Interviewer: What surface does this antibody Fv cover?

Designer: A largely helical face of a putative lipoprotein from Enterobacteriaceae, where charged and polar side chains surround hydrophobic ones. Every structure and binding effect I describe is a computational prediction, not a measurement.

Interviewer: The target sequence is: MKPVFDQAFTKVVTTPADALQPLIPAAQTFTQQLVMVGDYIAQQGTQVSFVANGIQFPTSQQASEYNKLIAPLPAQHQAFNQAWTTAVTATQ

The starting Fv, numbered sequentially along each chain, is: VH: QVQLVESGGNVVQPGRSLRLSCTASGFTFSDNDMHWVRQAPDKGLEWVAIIYSSSGLKFYADSVKGRFTISRDNSKDTLYLQMNSLRAEDTAVYYCAKESVGIDGQGYTDVWGQGTTVTVSS VL: DIQMTQSPSTLSASVGDRVTITCRASQSIEDYLAWYQQKPGKAPKLLIYKASTLQSGVPSRFSGSGSGTEFTLTISGLQPDDFATYYCQQDVELLTFGQGTKVEIK

Co-folded model of the target and the binder:
């Protein structure tokens, strides 16, 4: 009985937990980057303008800094989506 | 004339600390993001750290994170690198570099200092 | 992280040759690529930024092309002063350098 119980316990309890471990760091990375982007925009205050094509800054240096902060977002979003899909698939 | 001059490189034992300085002239230092880049003997260029001009945000390469601190004093037109817990693999020429930004928002590192040599050995 | 891969690592050439160095990015960096020249014991010197724009004072025998993930530096009519190591660098996500291409005399 113990071997059958241990196999069922592993399948139900440990497999979902193993699939969830990559999701937490990916979510933290993506969320922390988004907060940093938001904090940057807020720090610039009334200097920032919202236009049809995005966000405008008074200087090229501010635009460059902003662009560097948003550059990792597509890859971080993709890594989070991949971790999410893996986690969902493992619970089916 | 735009110029960057590094100083403070030395020979030190592992586990010790050094502070590098980079003095700028010929441009408005406070308007520029600044970098440290290093080059180990007979190796390629390795980016070390950046400090933003408009926000003061700091970013580091994984190899130095937690041990090195970049800082600037805009009243002295000086960039600093505080290097703690030095290791043999930190042995390199350390360059400071100025980022210029075009009107399209693209940055490029157009002026480099001459470098200062850090040697970490027993 | 965006990785930059240069090829070849070493290139042997003669004065007057046309030389091409390739740089590949692990993901699209649009045209946010720079090329640097470095001679032994000297700091790197910016040659090209925005993939194809020559820095002031750089001879017209240097040219850059490419966008997205694949870029080239071309030296048309190699001169003795051009024997050096060349680095590509992206500035989309902080700074990442290629490993370098050494151009040596044949």
């Amino acid at each position: 009985m113990k071997p059958v119980f241990d196999q069922a316990f592993t399948k139900v309890v440990t497999t979902p937990a193993d699939a969830l471990q990559p999701l937490i760091p990916a979510a933290q990375t993506f969320t922390q980057q988004l907060v940093m982007v938001g904090d940057y925009i807020a720090q610039q205050g009334t200097q920032v303008s919202f236009v049809a094509n995005g966000i405008q800054f008074p200087t090229s240096q501010q635009a460059s800094e902003y662009n560097k902060l948003i550059a990792p977002l597509p890859a971080q979003h993709q890594a989070f989506n991949q971790a999410w899909t893996t986690a969902v698939t493992a619970t089916q | 004339q735009v110029q960057l001059v590094e100083s403070g490189g030395n020979v030190v034992q592992p586990g010790r600390s050094l502070r590098l300085s980079c003095t700028a002239s010929g441009f408005t230092f406070s308007d520029n993001d600044m970098h440290w880049v290093r080059q180990a003997p007979d190796k390629g260029l390795e980016w070390v750290a950046i400090i933003y001009s408009s926000s003061g945000l700091k970013f580091y390469a994984d190899s130095v994170k937690g041990r090195f601190t970049i800082s600037r004093d805009n009243s002295k037109d000086t960039l600093y690198l505080q290097m703690n817990s030095l290791r043999a693999e930190d042995t390199a020429v350390y360059y400071c570099a100025k980022e210029s930004v075009g009107i399209d928002g693209q940055g490029y590192t157009d002026v480099w200092g001459q470098g200062t040599t850090v040697t970490v050995s027993s | 992280d965006i990785q930059m891969t240069q090829s070849p690592s070493t290139l042997s050439a003669s004065v007057g040759d046309r030389v091409t160095i390739t740089c590949r990015a692990s993901q699209s960096i649009e045209d946010y690529l720079a090329w640097y020249q470095q001679k032994p014991g000297k700091a790197p010197k910016l040659l090209i930024y925005k993939a194809s724009t020559l820095q002031s004072g750089v001879p017209s025998r240097f040219s850059g092309s490419g966008s997205g993930t694949e870029f080239t530096l071309t030296i048309s009519g190699l001169q003795p002063d051009d024997f050096a190591t060349y680095y590509c660098q992206q500035d989309v996500e902080l700074l990442t350098f290629g490993q370098g291409t050494k151009v040596e005399i044949k």

Say we introduce heavy-chain Y52W, where tyrosine rests against target E65 and L69. Gain, loss, or no real change?

Designer: No real change is predicted. Tryptophan also reaches target Y40 and K68, but neighbouring loop residues lose contacts, perhaps cancelling the benefit. Tyrosine stays.

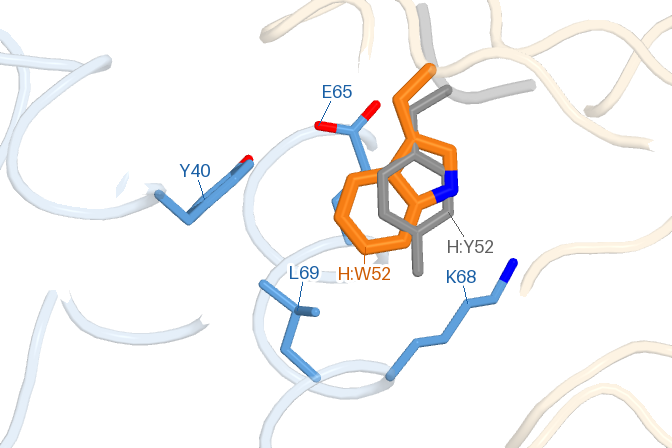
Heavy-chain Y52W, old side chain gray and new orange, with target Y40, E65, K68 and L69 in blue. Only one of the repeated predictions is pictured each time, with dashes for its possible hydrogen bonds; the discussion ignores those that don't recur across predictions.

Interviewer: How would you describe the impact of heavy-chain D33S+S55R?

Designer: The aspartate hydrogen-bonds to target Q61 and lies near the like-charged E65; the serine contacts target Y40 and Q43. The prediction is strongly negative. No reliable pose emerges, so the cause is unclear.

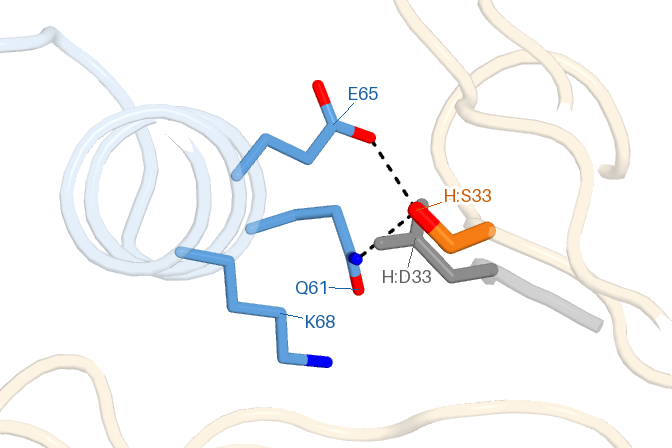
Heavy-chain D33S with target Q61, E65 and K68.

Interviewer: Should we expect heavy-chain S53T+G105K to improve the binder?

Designer: The serine hydrogen-bonds to target E65, and the glycine grazes target S60, S64 and N67. No, expect a steep decline. The model finds no convincing placement, leaving no contacts to interpret.

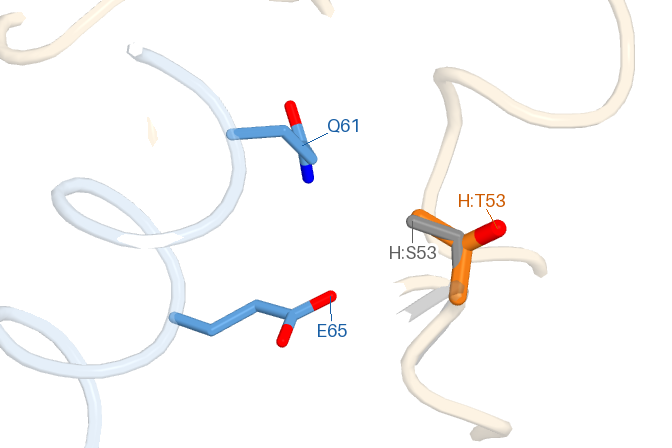
Heavy-chain S53T with target Q61 and E65.

Interviewer: Which way does binding move with heavy-chain S55G + light-chain V92S?

Designer: The serine leans on target Y40, while the valine skims target N67, K68 and A71. Predicted binding goes sharply downward, with an uncertain pose. Both side chains shrink, but I can't separate their effects.

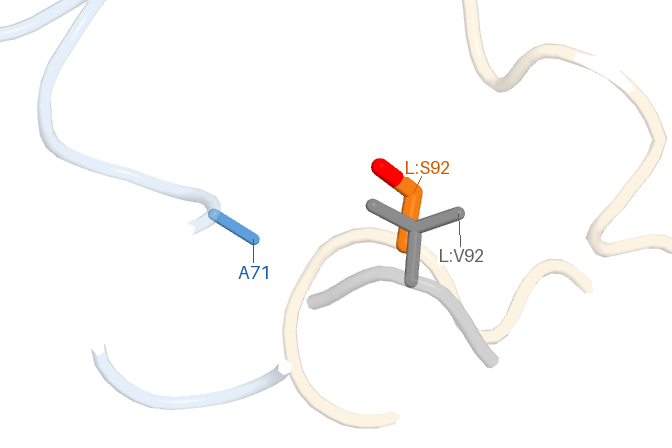
Light-chain V92S, laid onto the earlier pose, with target A71.

Interviewer: Heavy-chain Y52W+E99D repeats the tryptophan and shortens a glutamate that hydrogen-bonds to target S64 and salt-bridges K68. Stronger or weaker?

Designer: Weaker, in the prediction. Aspartate keeps the salt bridge but loses the hydrogen bond, and heavy-chain L57 and F59 leave target L69. Since tryptophan alone is neutral, the shorter acid is the likely cause.

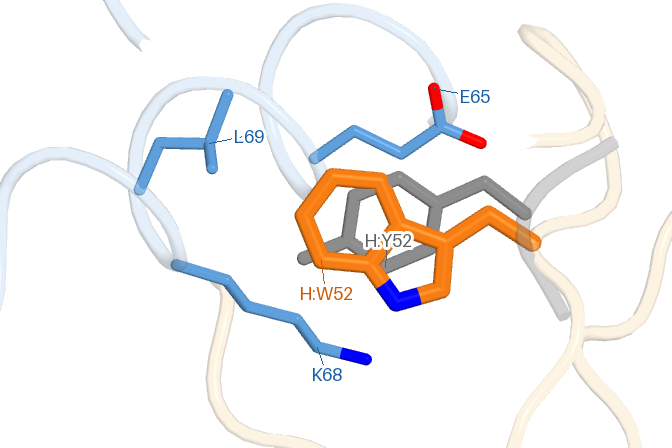
Heavy-chain Y52W with target E65, K68 and L69.

Interviewer: Heavy-chain E99F+G107S replaces that same glutamate and a glycine brushing target S64. Gain, loss, or neither?

Designer: A large predicted loss, with no dependable pose. Phenylalanine cannot pair with the charge on target K68, which may matter, though the serine could contribute.

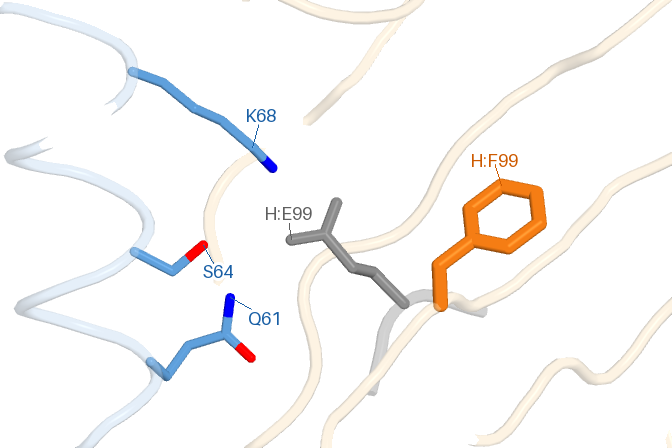
Heavy-chain E99F, laid onto the earlier pose, with target Q61, S64 and K68.

Interviewer: What is the impact of heavy-chain S55T+V101L?

Designer: The serine sits by target Y40 and Q43, and the valine against target S60, Q61 and S64. Very negative, the model suggests. Larger side chains might crowd these spots, but the pose is too uncertain to tell.

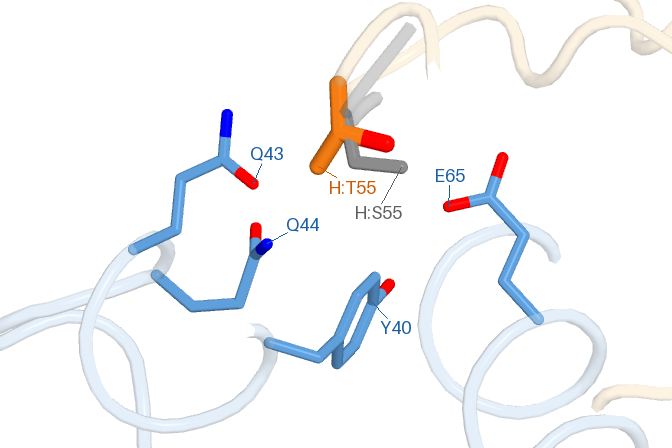
Heavy-chain S55T, laid onto the earlier pose, with target Y40, Q43, Q44 and E65.

Interviewer: Should we expect improvement from heavy-chain Y52F + light-chain L95Y?

Designer: The original tyrosine covers target E65 and L69; the leucine has no consistent contact. Yes, improvement is expected, and this replaces the start as the best design so far. Both new rings meet target K68, the light-chain one only faintly. That lysine swaps its salt bridge with light-chain D91 for one with heavy-chain D33. This rearrangement may help, but neither change can be credited alone.

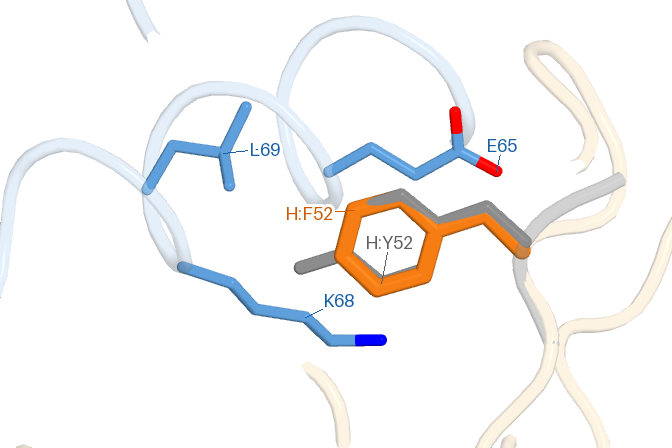
Heavy-chain Y52F with target E65, K68 and L69.

Interviewer: From there, which direction for heavy-chain D33A+S55G?

Designer: The aspartate now holds target Q61 and K68, and the serine contacts target Y40, Q43 and E65. Computed binding goes steeply downward. Alanine hardly reaches the target and glycine loses steady contact. Removing the salt bridge is a plausible cause.

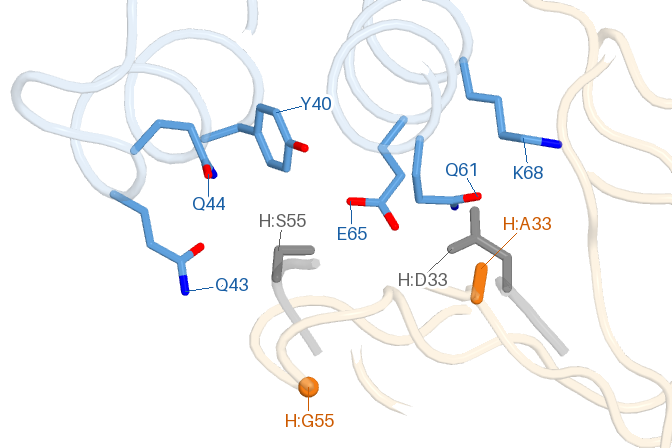
Heavy-chain D33A+S55G with target Y40, Q43, Q44, Q61, E65 and K68.

Interviewer: Light-chain E93F replaces a glutamate lying against target P72. A stronger binder or a weaker one?

Designer: A stronger one is predicted, and it carries forward. The pose shifts: phenylalanine settles on target T29 and Q32, while the heavy chain gains contacts with target Q61 and Y40. The ring probably suits this uncharged patch, though the repositioning may also help.

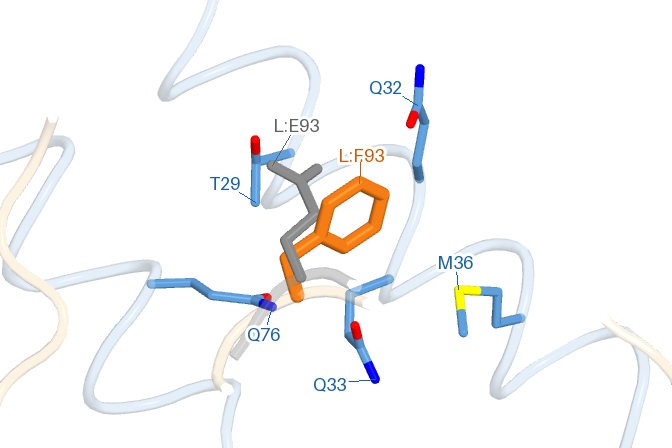
Light-chain E93F, the old binder laid onto the new pose, with target T29, Q32, Q33, M36 and Q76.

Interviewer: Say we add heavy-chain S55G+G105Y. Gain, loss, or no real change?

Designer: The serine contacts target Y40, Q43 and E65; the glycine just reaches target K68 and A71. A predicted gain, so both changes stay. The serine's contacts vanish, but tyrosine lies along target S64 and N67 and hydrogen-bonds to the latter. That added surface plausibly outweighs the loss, although neither change is isolated.

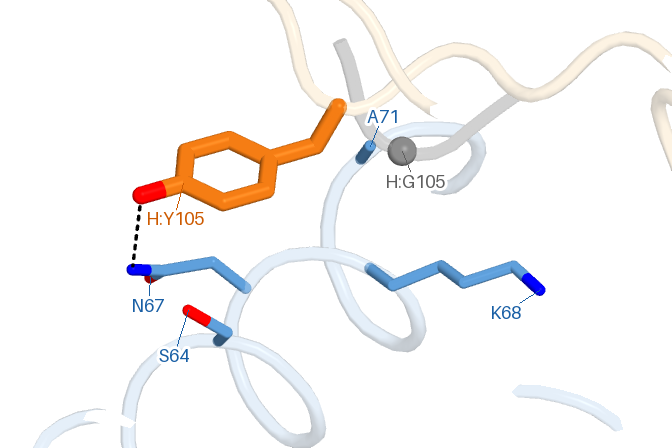
Heavy-chain G105Y with target S64, N67, K68 and A71.

Interviewer: How would you describe light-chain L94T, where leucine only brushes target M36?

Designer: Strongly negative, by prediction. Threonine makes no lasting contact, and other light-chain residues lose contacts with target A26, A75 and Q76. The leucine may support the loops' shape, since its own contact explains little.

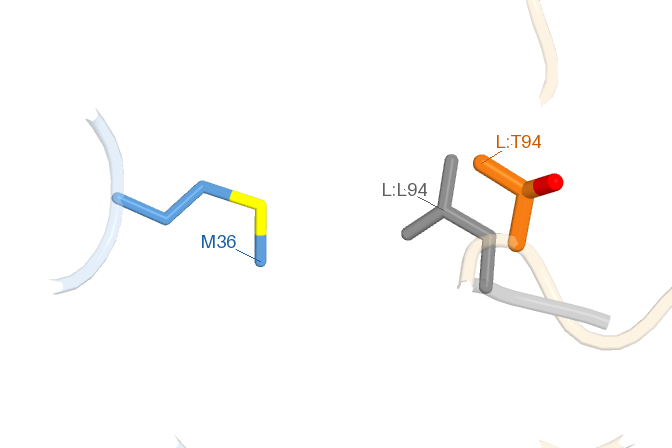
Light-chain L94T with target M36.

Interviewer: Would heavy-chain S54Q + light-chain F93T improve the binder?

Designer: The serine touches target Q61 and hydrogen-bonds to E65; the phenylalanine covers target T29 and Q32. No, expect a large decline. Glutamine reaches target Q62 but loses the side-chain bond to E65, and threonine trades the ring's packing for a hydrogen bond to target Q33. Either loss could be responsible.

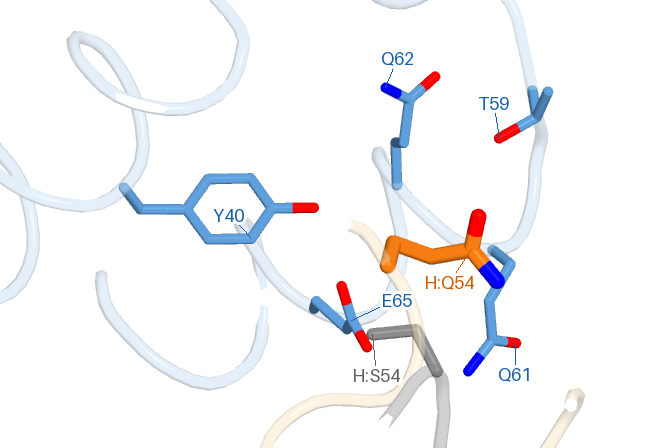
Heavy-chain S54Q with target Y40, T59, Q61, Q62 and E65.

Interviewer: Which direction for heavy-chain S53T alone, now that the serine hydrogen-bonds to target Q61?

Designer: No directional change is predicted, so serine stays. Threonine's hydroxyl makes the same bond. That casts suspicion on the lysine in heavy-chain S53T+G105K, although the surrounding design differs.

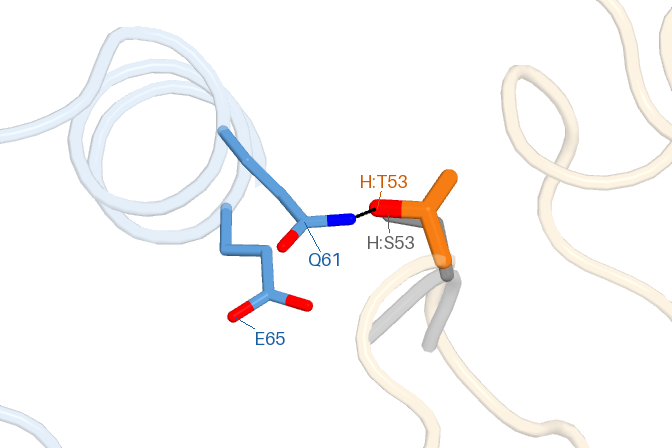
Heavy-chain S53T with target Q61 and E65.

Interviewer: Is heavy-chain F52R + light-chain L94F stronger or weaker than the best design so far?

Designer: The existing phenylalanine spans target E65, K68 and L69, and the leucine grazes target M36. Far weaker, as modelled. Arginine puts positive charge beside target K68, and the new phenylalanine finds no stable contact. Repulsion is plausible, but losing the leucine may hurt too.

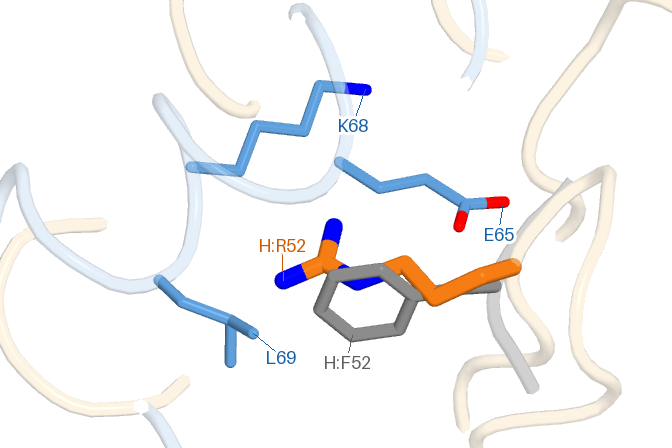
Heavy-chain F52R with target E65, K68 and L69.

Interviewer: Light-chain Y32F alters a tyrosine that rests on target P72 and A75 and hydrogen-bonds to the A71 backbone. Gain, loss, or neither?

Designer: Neither, in the prediction, so tyrosine remains. Its hydrogen bond disappears, as does the one from heavy-chain Y105 to target N67. The ring's packing survives and appears to matter more.

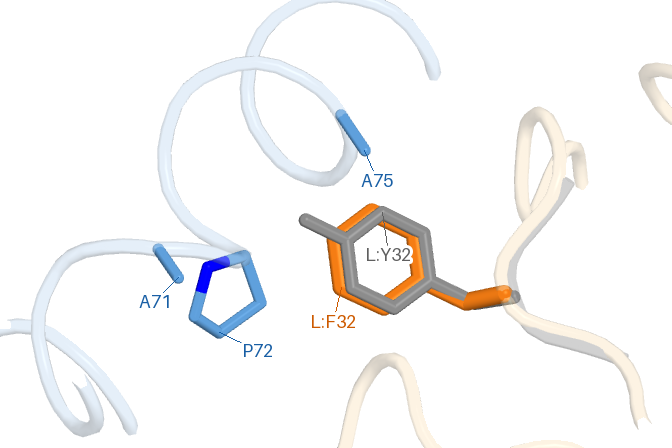
Light-chain Y32F with target A71, P72 and A75.

Interviewer: What impact does heavy-chain S53L + light-chain S28I have?

Designer: The first serine hydrogen-bonds to target Q61; the second touches target A79. The computed effect is negligible, and neither change is kept. Leucine rests on target Q61, and isoleucine spreads across target Q78, A79 and Q82. Extra packing may merely offset lost hydrogen bonds.

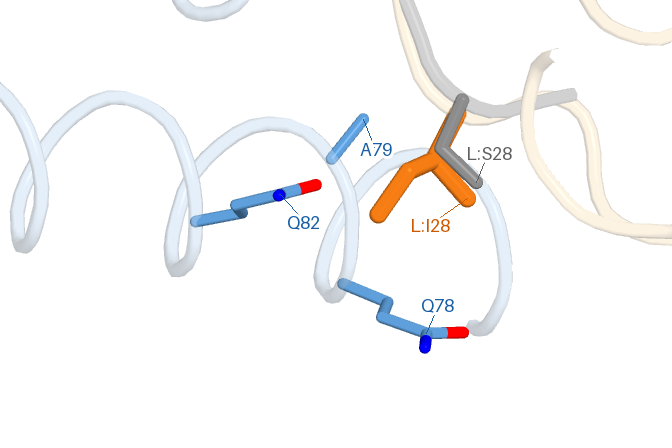
Light-chain S28I with target Q78, A79 and Q82.

Interviewer: Should we expect improvement from light-chain E30Y+Y32F?

Designer: The glutamate lies against target A75, and the tyrosine contacts target A71, P72 and A75. No, expect no meaningful change. The new tyrosine reaches nothing extra, and phenylalanine again keeps the packing without the hydrogen bond, which may explain the tie. Neither is retained.

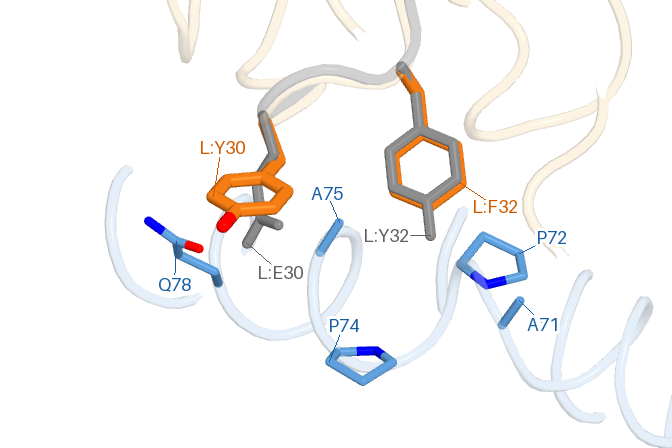
Light-chain E30Y+Y32F with target A71, P72, P74, A75 and Q78.

Interviewer: Which design is best overall?

Designer: The one with heavy-chain Y52F+S55G+G105Y and light-chain E93F+L95Y. It is predicted to bind far better than the start, with a confidently modelled interface.

Its sequence is: VH: QVQLVESGGNVVQPGRSLRLSCTASGFTFSDNDMHWVRQAPDKGLEWVAIIFSSGGLKFYADSVKGRFTISRDNSKDTLYLQMNSLRAEDTAVYYCAKESVGIDYQGYTDVWGQGTTVTVSS VL: DIQMTQSPSTLSASVGDRVTITCRASQSIEDYLAWYQQKPGKAPKLLIYKASTLQSGVPSRFSGSGSGTEFTLTISGLQPDDFATYYCQQDVFLYTFGQGTKVEIK

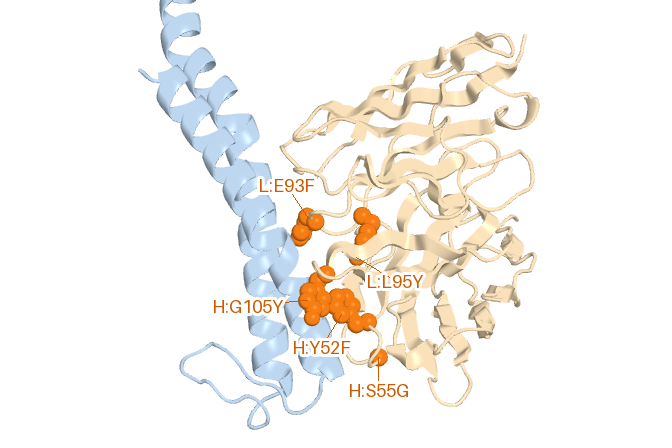
The final complex, target pale blue and binder pale orange, with side chains that differ from the start as orange spheres.

Interviewer: So what does this target want from a binder?

Designer: The predictions favor acids around target K68, supplied by heavy-chain D33 and E99, with the latter's full length preserved. They favor an aromatic ring at heavy-chain 52 over target E65, K68 and L69. Nearby, heavy-chain L57 and F59 cover the hydrophobic patch of target M36, Y40 and L69, and the small heavy-chain S54 hydrogen-bonds to target E65.

They also favor a ring at light-chain 93 against target T29 and Q32, and probably another at heavy-chain 105 against target S64 and N67. Heavy-chain 53 and light-chain 28 and 30 seem tolerant, and light-chain 32 can spare its hydroxyl.

They argue against removing the acidic partners of target K68, putting positive charge beside it, or replacing light-chain L94, which seems to matter despite scarcely meeting the target.